Student: The target is a tetracyclin repressor-like C-terminal domain-containing protein from Micromonosporaceae.

Target sequence: MSYYFTVSGDDVWDPALRIGHLFVSLADGAAVVLGIPSGLAPSDDDTCEVDPQVFPRFVGALFECYSESRHPVRRDLIRGILLTSLVLLDRGGLEVPPGFRGERELVEAVRLLAKAM

Starting antibody Fv, numbered sequentially along each chain: VH: DVQLQESGPSLVKPSQTLSLTCSVTGDSVGNYIWSWIRKFPGNRLEYMGYVSLFGSTNYNPSLKSRISITRDTSKNQYYLDLNSVTTEDTATYYCANIYNGYWGQGTLVTVSA VL: DIVLTQSPATLSVTPGNSVSLSCRASQSVNSYLHWYQQKSHESPRLLIKYASTLQSGIPSRFRGRGRGTRFRLSINSVETEDFGMYFCQQNYRRTWTFGGGTKLEIK

Predicted starting complex, target first:
Amino acid sequence: MSYYFTVSGDDVWDPALRIGHLFVSLADGAAVVLGIPSGLAPSDDDTCEVDPQVFPRFVGALFECYSESRHPVRRDLIRGILLTSLVLLDRGGLEVPPGFRGERELVEAVRLLAKAM
Amino acid sequence: DVQLQESGPSLVKPSQTLSLTCSVTGDSVGNYIWSWIRKFPGNRLEYMGYVSLFGSTNYNPSLKSRISITRDTSKNQYYLDLNSVTTEDTATYYCANIYNGYWGQGTLVTVSA
Amino acid sequence: DIVLTQSPATLSVTPGNSVSLSCRASQSVNSYLHWYQQKSHESPRLLIKYASTLQSGIPSRFRGRGRGTRFRLSINSVETEDFGMYFCQQNYRRTWTFGGGTKLEIK
């Protein structure tokens, strides 16, 4: 009972069904607040194609929002979506946001999360 | 500005391992996705594979288990190892980050007895 | 393996005229088809990604279109700097392949 995220037709993450639905819902909620599309395209067959041009821009906006915010609750809510999204970008061979590489703590957190995904 | 340079032997004997180094200057090798592409005589290109920011690899199935792409952040380099070469592996080898347009000059490797 | 067939193999054009290059896939690659230019003694250069998206820094006279198995690269009003090799490349389902190329040359 897995939900499948695909980039360019390749599976990059196959979480439990409820975890996949949760991520899509959270990402789409953040996209509404940010005023941009998420780039996630769910289908009726428990799959979600990741748009290789829209999703990197969405993750860039998430990263910018996280980096610029001084509000601890806002940062915490954004962080979970951001970390998972960065793993998906990397597994899909997609470009990460400019400036992400300079955030040592965030880079390490993504590295650790990638091992659990 | 990011610059890439391939280095390694220009001649390799059949059945040996072809080993190439891509030296990166201007930024950390850990900050980009790095690819190897080769150009055969007759202008045919082949995408060999890449290593991602966090170490995931993706290899062209045509190269099967002969290929390994690795990196060393302390030396700011990434590498190609291609095992069990034949004369059909004679090509110009490029290291690249395609999406940002960073390419090496290419290095010709000849596989000959 | 997904085979990409490019045609014509060679295309002769007078600067100022427009051209269209063809790439056909042996099975669907959806929109995961990209176009590269390679001039003599230079490294390849990405022109178009995902069938139709112009790469940053590429002149707007280049245009890509297509989906599935049939793709075209158009160059409006060819300039002398445009002569060289053009390759299509697909990355659908980790079956990364290039087409055989089209040589664009001065007539």
């Amino acid at each position: 009972m897995s939900y499948y995220f695909t980039v360019s037709g390749d599976d990059v993450w196959d979480p439990a069904l409820r975890i996949g639905h949760l991520f899509v819902s959270l990402a789409d909620g953040a996209a509404v607040v940010l005023g941009i599309p998420s780039g996630l395209a769910p289908s009726d067959d428990d799959t979600c194609e990741v748009d290789p041009q829209v999703f990197p821009r969405f993750v860039g906006a998430l990263f910018e929002c996280y980096s610029e915010s001084r509000h601890p609750v806002r940062r915490d809510l954004i962080r979970g979506i951001l970390l998972t999204s960065l793993v998906l970008l990397d597994r899909g061979g997609l470009e990460v946001p400019p400036g992400f590489r300079g955030e040592r703590e965030l880079v390490e957190a993504v590295r650790l999360l990638a091992k659990a995904m | 500005d990011v610059q890439l340079q391939e280095s390694g032997p220009s001649l390799v004997k059949p059945s040996q391992t072809l080993s190439l180094t891509c030296s990166v200057t201007g930024d950390s090798v850990g900050n980009y996705i790095w690819s190897w592409i080769r150009k055969f005589p007759g202008n045919r290109l082949e995408y060999m594979g890449y290593v991602s920011l966090f170490g995931s690899t993706n290899y062209n199935p045509s190269l099967k288990s002969r290929i390994s792409i690795t990196r060393d952040t302390s030396k700011n380099q990434y590498y190609l190892d291609l095992n069990s070469v034949t004369t059909e592996d004679t090509a110009t080898y490029y290291c690249a980050n395609i999406y940002n347009g960073y390419w090496g000059q290419g290095t010709l490797v000849t596989v000959s007895a | 393996d997904i085979v990409l067939t490019q045609s014509p193999a060679t295309l002769s054009v007078t600067p100022g005229n427009s051209v269209s290059l063809s790439c056909r896939a042996s099975q669907s690659v959806n929109s995961y088809l990209h176009w590269y230019q390679q001039k003599s003694h230079e490294s390849p250069r990405l022109l178009i990604k995902y069938a139709s998206t112009l790469q940053s820094g590429i002149p707007s006279r280049f245009r890509g279109r297509g989906r599935g198995t049939r793709f075209r690269l158009s160059i409006n009003s060819v300039e002398t700097e445009d002569f060289g090799m053009y390759f299509c490349q697909q990355n659908y389902r980790r079956t990364w392949t290039f087409g055989g190329g089209t040589k664009l040359e001065i007539k």

Tutor: All structures and binding outcomes here are computed, not measured.

Student: The first variant changes heavy-chain tyrosine 32 to phenylalanine and light-chain tyrosine 32 to aspartate. The former grazes target Arg101; the latter packs against target Ser8 and Pro52 and hydrogen-bonds to Glu49. True or false: this boosts affinity.

Tutor: False; predicted affinity falls sharply, and no reliable pose emerges. Aspartate removes a ring and may repel target Glu49, though either substitution could be responsible.

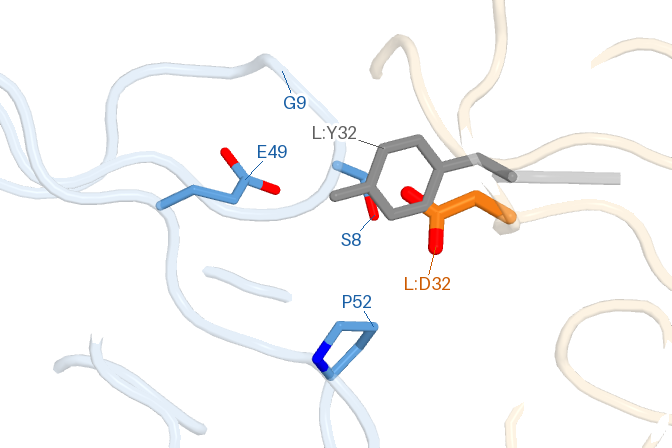
Light-chain tyrosine 32 to aspartate, overlaid on the earlier pose near target Ser8, Glu49 and Pro52, with the old side chain gray, the new orange and the target blue. Throughout, dashed lines are the polar contacts of just the one model drawn; the description keeps to bonds found in a majority of the models.

Student: Heavy-chain Ser52, in CDR-H2, packs against target Asp90 and hydrogen-bonds to it. What does serine 52 to alanine do?

Tutor: It greatly weakens predicted binding, leaving the pose uncertain. Alanine lacks the hydroxyl, which probably anchors the loop to that carboxylate.

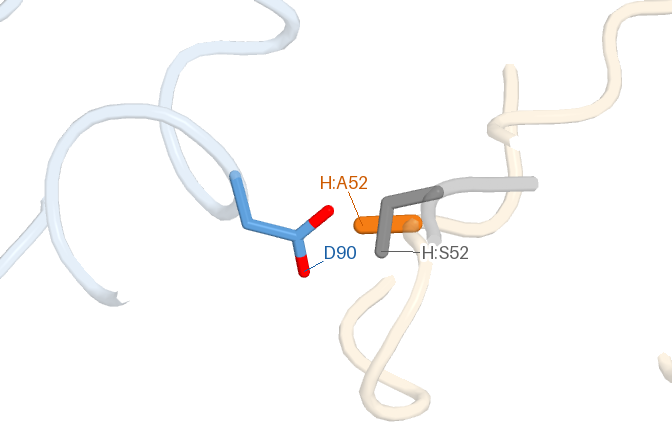
Heavy-chain serine 52 to alanine, beside target Asp90.

Student: Light-chain framework Lys49 has no consistent contact, and light-chain Asn91 brushes target Ser8. What is your estimate for lysine 49 to histidine with asparagine 91 to tyrosine?

Tutor: Binding weakens greatly, by this estimate, with no dependable pose. The larger tyrosine might crowd the interface, but such sparse contacts explain little.

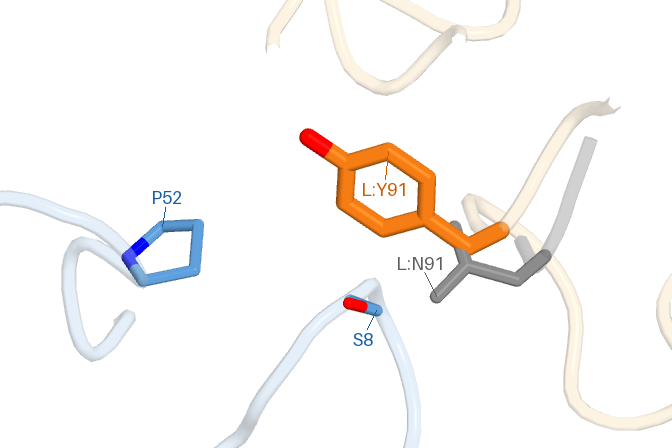
Light-chain asparagine 91 to tyrosine, overlaid on the earlier pose near target Ser8 and Pro52.

Student: Heavy-chain Phe54 packs against target Asp90, Phe100, Val107, Val110 and Arg111, and its backbone bonds to Asp90. With heavy-chain phenylalanine 54 to asparagine, plus light-chain tyrosine 32 to asparagine over target Pro52, would binding suffer?

Tutor: Yes, predicted binding suffers badly, and the antibody has no clear placement. Small amides would replace ring packing poorly at both sites, though their effects cannot be separated.

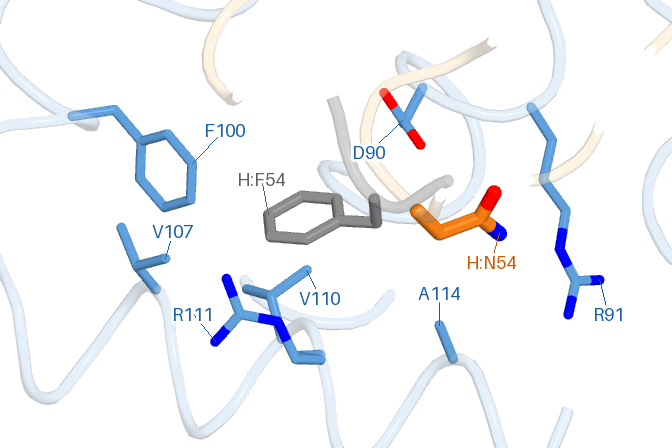
Heavy-chain phenylalanine 54 to asparagine, overlaid on the earlier pose among target Asp90, Phe100, Val107, Val110 and Arg111.

Student: Light-chain Arg94, in CDR-L3, meets target Asp10 through packing, a salt bridge and a backbone hydrogen bond. Explain what arginine 94 to lysine does.

Tutor: It impairs predicted binding, though less than the preceding variants, and the pose is uncertain. Lysine keeps the charge, so arginine's reach and broad hydrogen-bonding tip probably matter too.

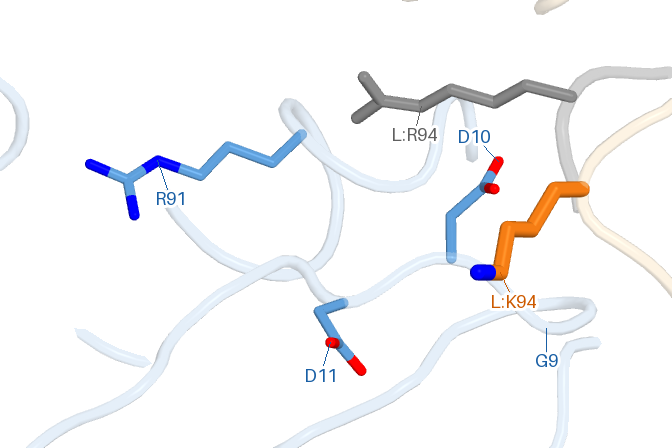
Light-chain arginine 94 to lysine, near target Asp10 and Arg91.

Student: Heavy-chain Phe54 rests among target Phe100, Val107 and Val110. Does phenylalanine 54 to tryptophan alone beat the running best, still the starting design?

Tutor: No, it is predicted to be a far poorer binder, without a trustworthy pose. This hydrophobic patch may have room for a phenyl ring but not an indole.

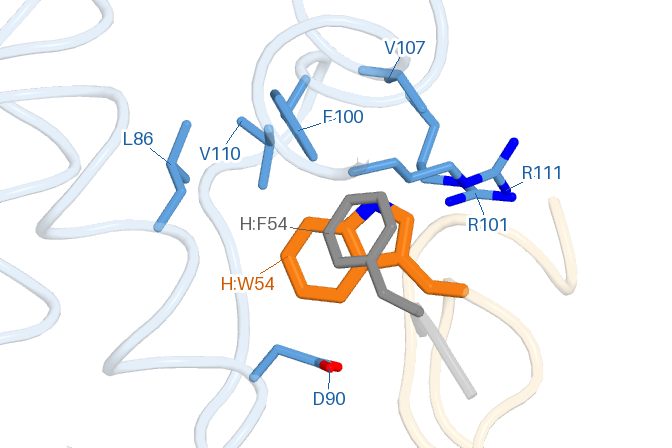
Heavy-chain phenylalanine 54 to tryptophan, among target Leu86, Phe100, Val107 and Val110.

Student: Heavy-chain Tyr99, in CDR-H3, only skims target Gly93. True or false: tyrosine 99 to arginine raises affinity.

Tutor: False; predicted affinity drops steeply, and no pose is convincing. That faint contact doesn't explain it; perhaps the ring supports the neighboring loops.

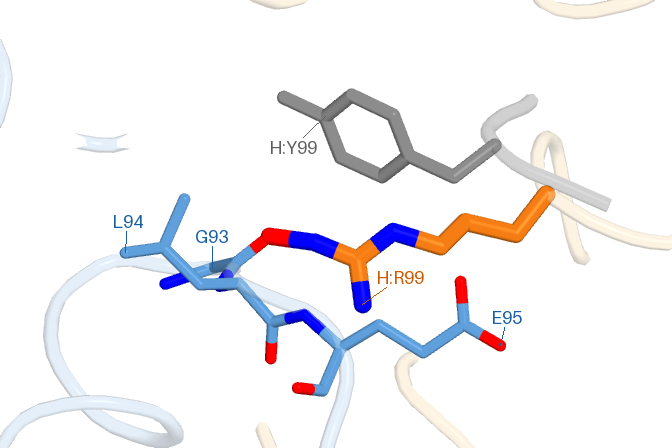
Heavy-chain tyrosine 99 to arginine, near target Gly93, Leu94 and Glu95.

Student: Light-chain Thr53, in CDR-L2, lies against target Gln53 and hydrogen-bonds to it. What does threonine 53 to isoleucine do?

Tutor: It weakens modelled binding greatly, leaving placement unresolved. Isoleucine keeps the branching but loses the hydroxyl, which the target's amide probably needs as a partner.

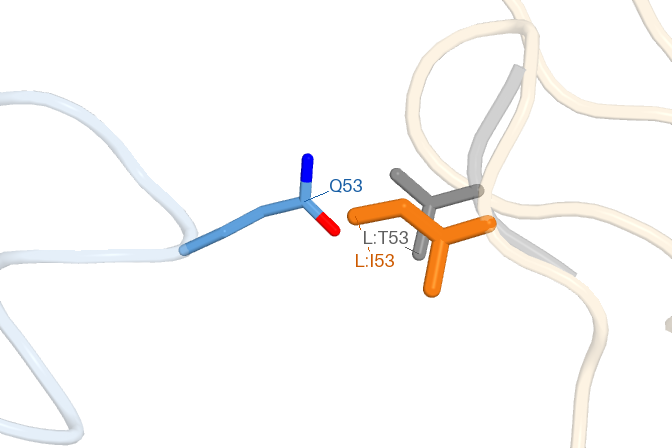
Light-chain threonine 53 to isoleucine, overlaid on the earlier pose beside target Gln53.

Student: Light-chain Tyr32 touches target Ser8, Glu49 and Pro52. Does tyrosine 32 to tryptophan alone strengthen, weaken or preserve binding?

Tutor: It weakens it greatly, by this estimate, with no settled pose. Aromatic character alone seems insufficient. Tyrosine's particular size and shape may suit this spot, which would also fit the aspartate and asparagine variants.

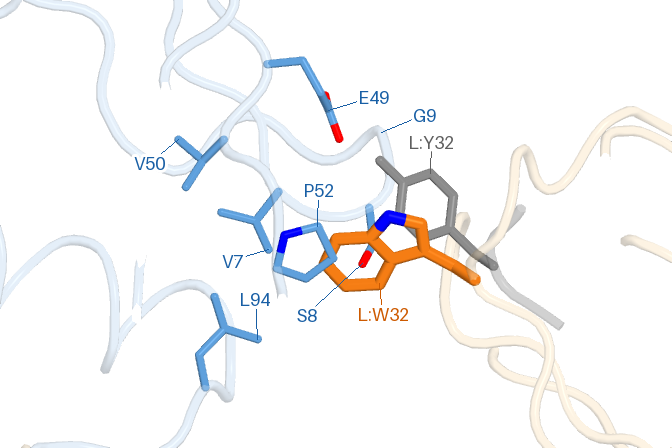
Light-chain tyrosine 32 to tryptophan, overlaid on the earlier pose near target Ser8, Glu49 and Pro52.

Student: Back to heavy-chain Ser52 and its bond to target Asp90. With serine 52 to glycine, would binding suffer?

Tutor: Yes, severely in the prediction, and the pose is unreliable. Glycine, like alanine, offers no side-chain hydrogen bond, again pointing to the hydroxyl.

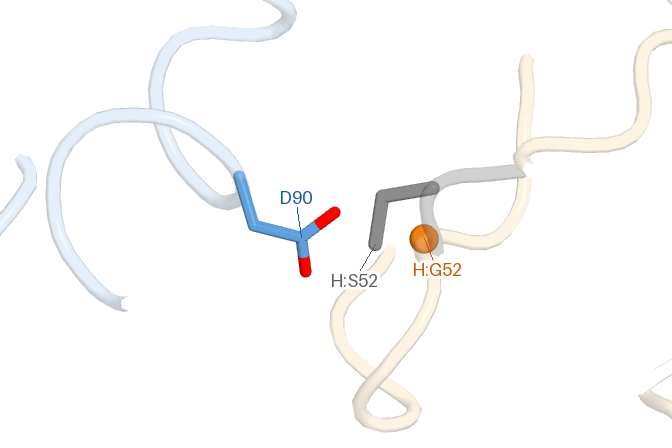
Heavy-chain serine 52 to glycine, beside target Asp90.

Student: Heavy-chain Leu53 packs against target Val96, and its backbone bonds to target Asp90. Explain what leucine 53 to proline does.

Tutor: It enhances predicted binding and becomes the running best. The proline only brushes target Val96, Phe100 and Val107. Heavy-chain Tyr32 and Ile33 now pack against target Glu95, with Ile33 adding a backbone hydrogen bond.

There are losses too: backbone bonds from heavy-chain positions 53 and 54 to target Asp90 and from heavy-chain Asn31 to target Arg101, plus heavy-chain Ser52's packing on Asp90. Proline may stiffen CDR-H2 in a shape that seats the neighboring loop better.

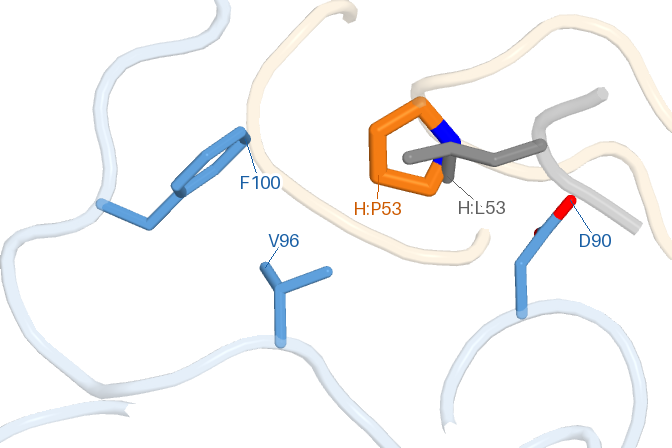
Heavy-chain leucine 53 to proline, near target Asp90, Val96 and Phe100.

Student: In that design, heavy-chain Gly30 grazes target Gly102, and heavy-chain Ser52 still bonds to target Asp90. Does glycine 30 to proline with serine 52 to isoleucine make a better binder?

Tutor: No, a far poorer one is predicted, with no credible pose. Losing the hydroxyl fits the earlier serine substitutions, although proline could also distort CDR-H1.

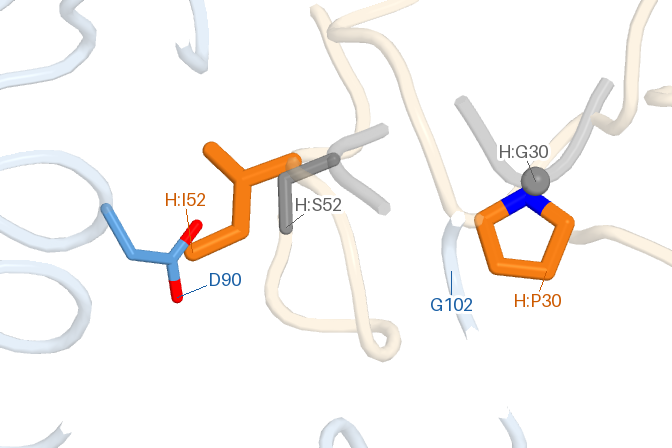
Heavy-chain serine 52 to isoleucine and glycine 30 to proline, overlaid on the earlier pose near target Asp90 and Gly102.

Student: Heavy-chain Gly55 skims target Arg111, and heavy-chain Ser56 hydrogen-bonds to target Asp90. True or false: glycine 55 to asparagine with serine 56 to alanine boosts affinity.

Tutor: False; computed affinity falls sharply, and placement is unclear. Another hydroxyl partner for target Asp90 disappears, and the turn may need glycine's flexibility. Either could account for it.

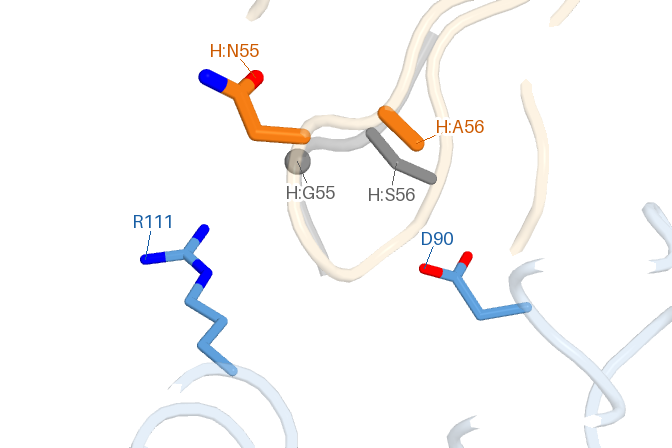
Heavy-chain serine 56 to alanine and glycine 55 to asparagine, overlaid on the earlier pose near target Asp90 and Arg111.

Student: Heavy-chain Phe54 now contacts target Leu86, Asp90, Val96, Phe100, Val107 and Val110, with a backbone bond to Arg111. Light-chain Arg93 brushes target Ser8 and Asp10. What does phenylalanine 54 to methionine with arginine 93 to glycine do?

Tutor: It greatly weakens predicted binding, with no firm pose. Flexible methionine may fill the patch less well than a flat ring, while glycine may loosen CDR-L3. Neither is tested alone.

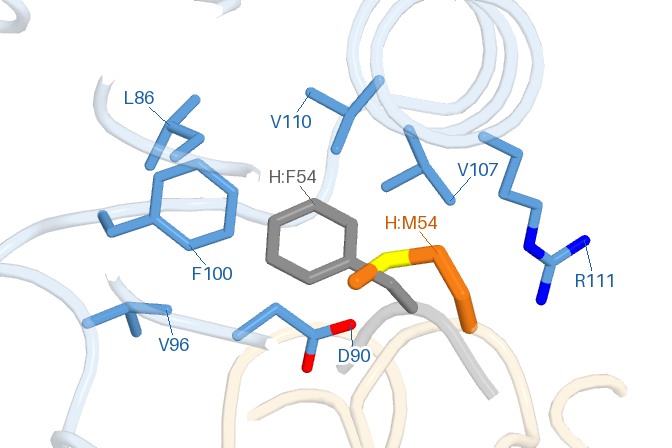
Heavy-chain phenylalanine 54 to methionine, overlaid on the earlier pose among target Leu86, Phe100, Val107 and Val110.

Student: Neither heavy-chain Trp34 nor heavy-chain Thr57 consistently touches the target. What is your estimate for tryptophan 34 to leucine with threonine 57 to isoleucine?

Tutor: Binding strengthens, by this estimate, making this the running best. Neither new residue makes steady contact. Light-chain Arg93 gains packing against target Asp10, while heavy-chain Tyr32 loses its packing on target Glu95 and light-chain Tyr32 its bond to target Glu49. These shifts don't readily explain the gain; one or both substitutions may reposition the loops indirectly.

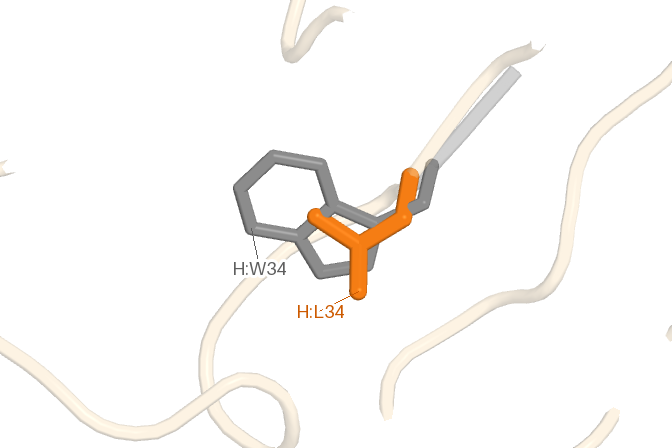
Heavy-chain tryptophan 34 to leucine, with no target residue close enough to be drawn.

Student: Which design is best overall?

Tutor: This last one, carrying heavy-chain leucine 53 to proline, tryptophan 34 to leucine and threonine 57 to isoleucine. It is predicted to bind far better than the start, with moderate confidence in its interface.

Final sequence: VH: DVQLQESGPSLVKPSQTLSLTCSVTGDSVGNYILSWIRKFPGNRLEYMGYVSPFGSINYNPSLKSRISITRDTSKNQYYLDLNSVTTEDTATYYCANIYNGYWGQGTLVTVSA VL: DIVLTQSPATLSVTPGNSVSLSCRASQSVNSYLHWYQQKSHESPRLLIKYASTLQSGIPSRFRGRGRGTRFRLSINSVETEDFGMYFCQQNYRRTWTFGGGTKLEIK

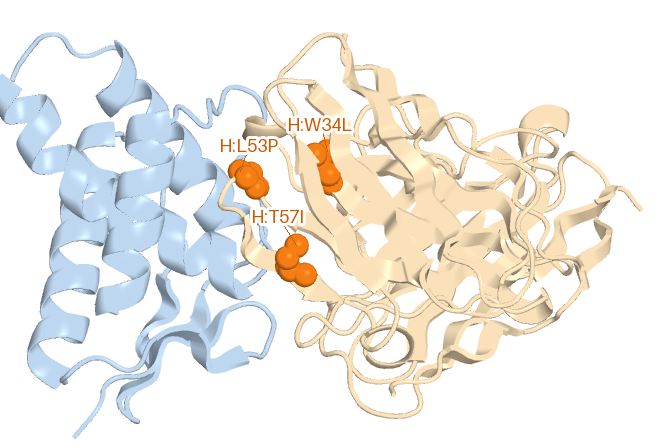
The whole final complex, with the target pale blue, the binder pale orange and side chains that differ from the start as orange spheres.

Student: What does this target want from a binder?

Tutor: On the heavy chain, the predictions favor phenylalanine at 54 against target Leu86, Phe100, Val107 and Val110, proline at 53, and serine hydroxyls at 52 and probably 56 for target Asp90. Heavy-chain Ile33, Asn97 and Tyr99 meet target Glu95, and heavy-chain Asp27 pairs with target Arg101, though of these only Tyr99 is tested. Heavy-chain Leu34 and Ile57 are favored as a pair.

On the light chain, they favor tyrosine at 32 over target Ser8 and Pro52, threonine at 53 for target Gln53, and arginine at 94 for target Asp10.

They disfavor removing those hydroxyl partners, enlarging heavy-chain Phe54 or light-chain Tyr32 to tryptophan, and replacing heavy-chain Tyr99 with arginine or light-chain Arg94 with lysine. The predicted gains come from keeping these anchoring side chains and changing the residues around them.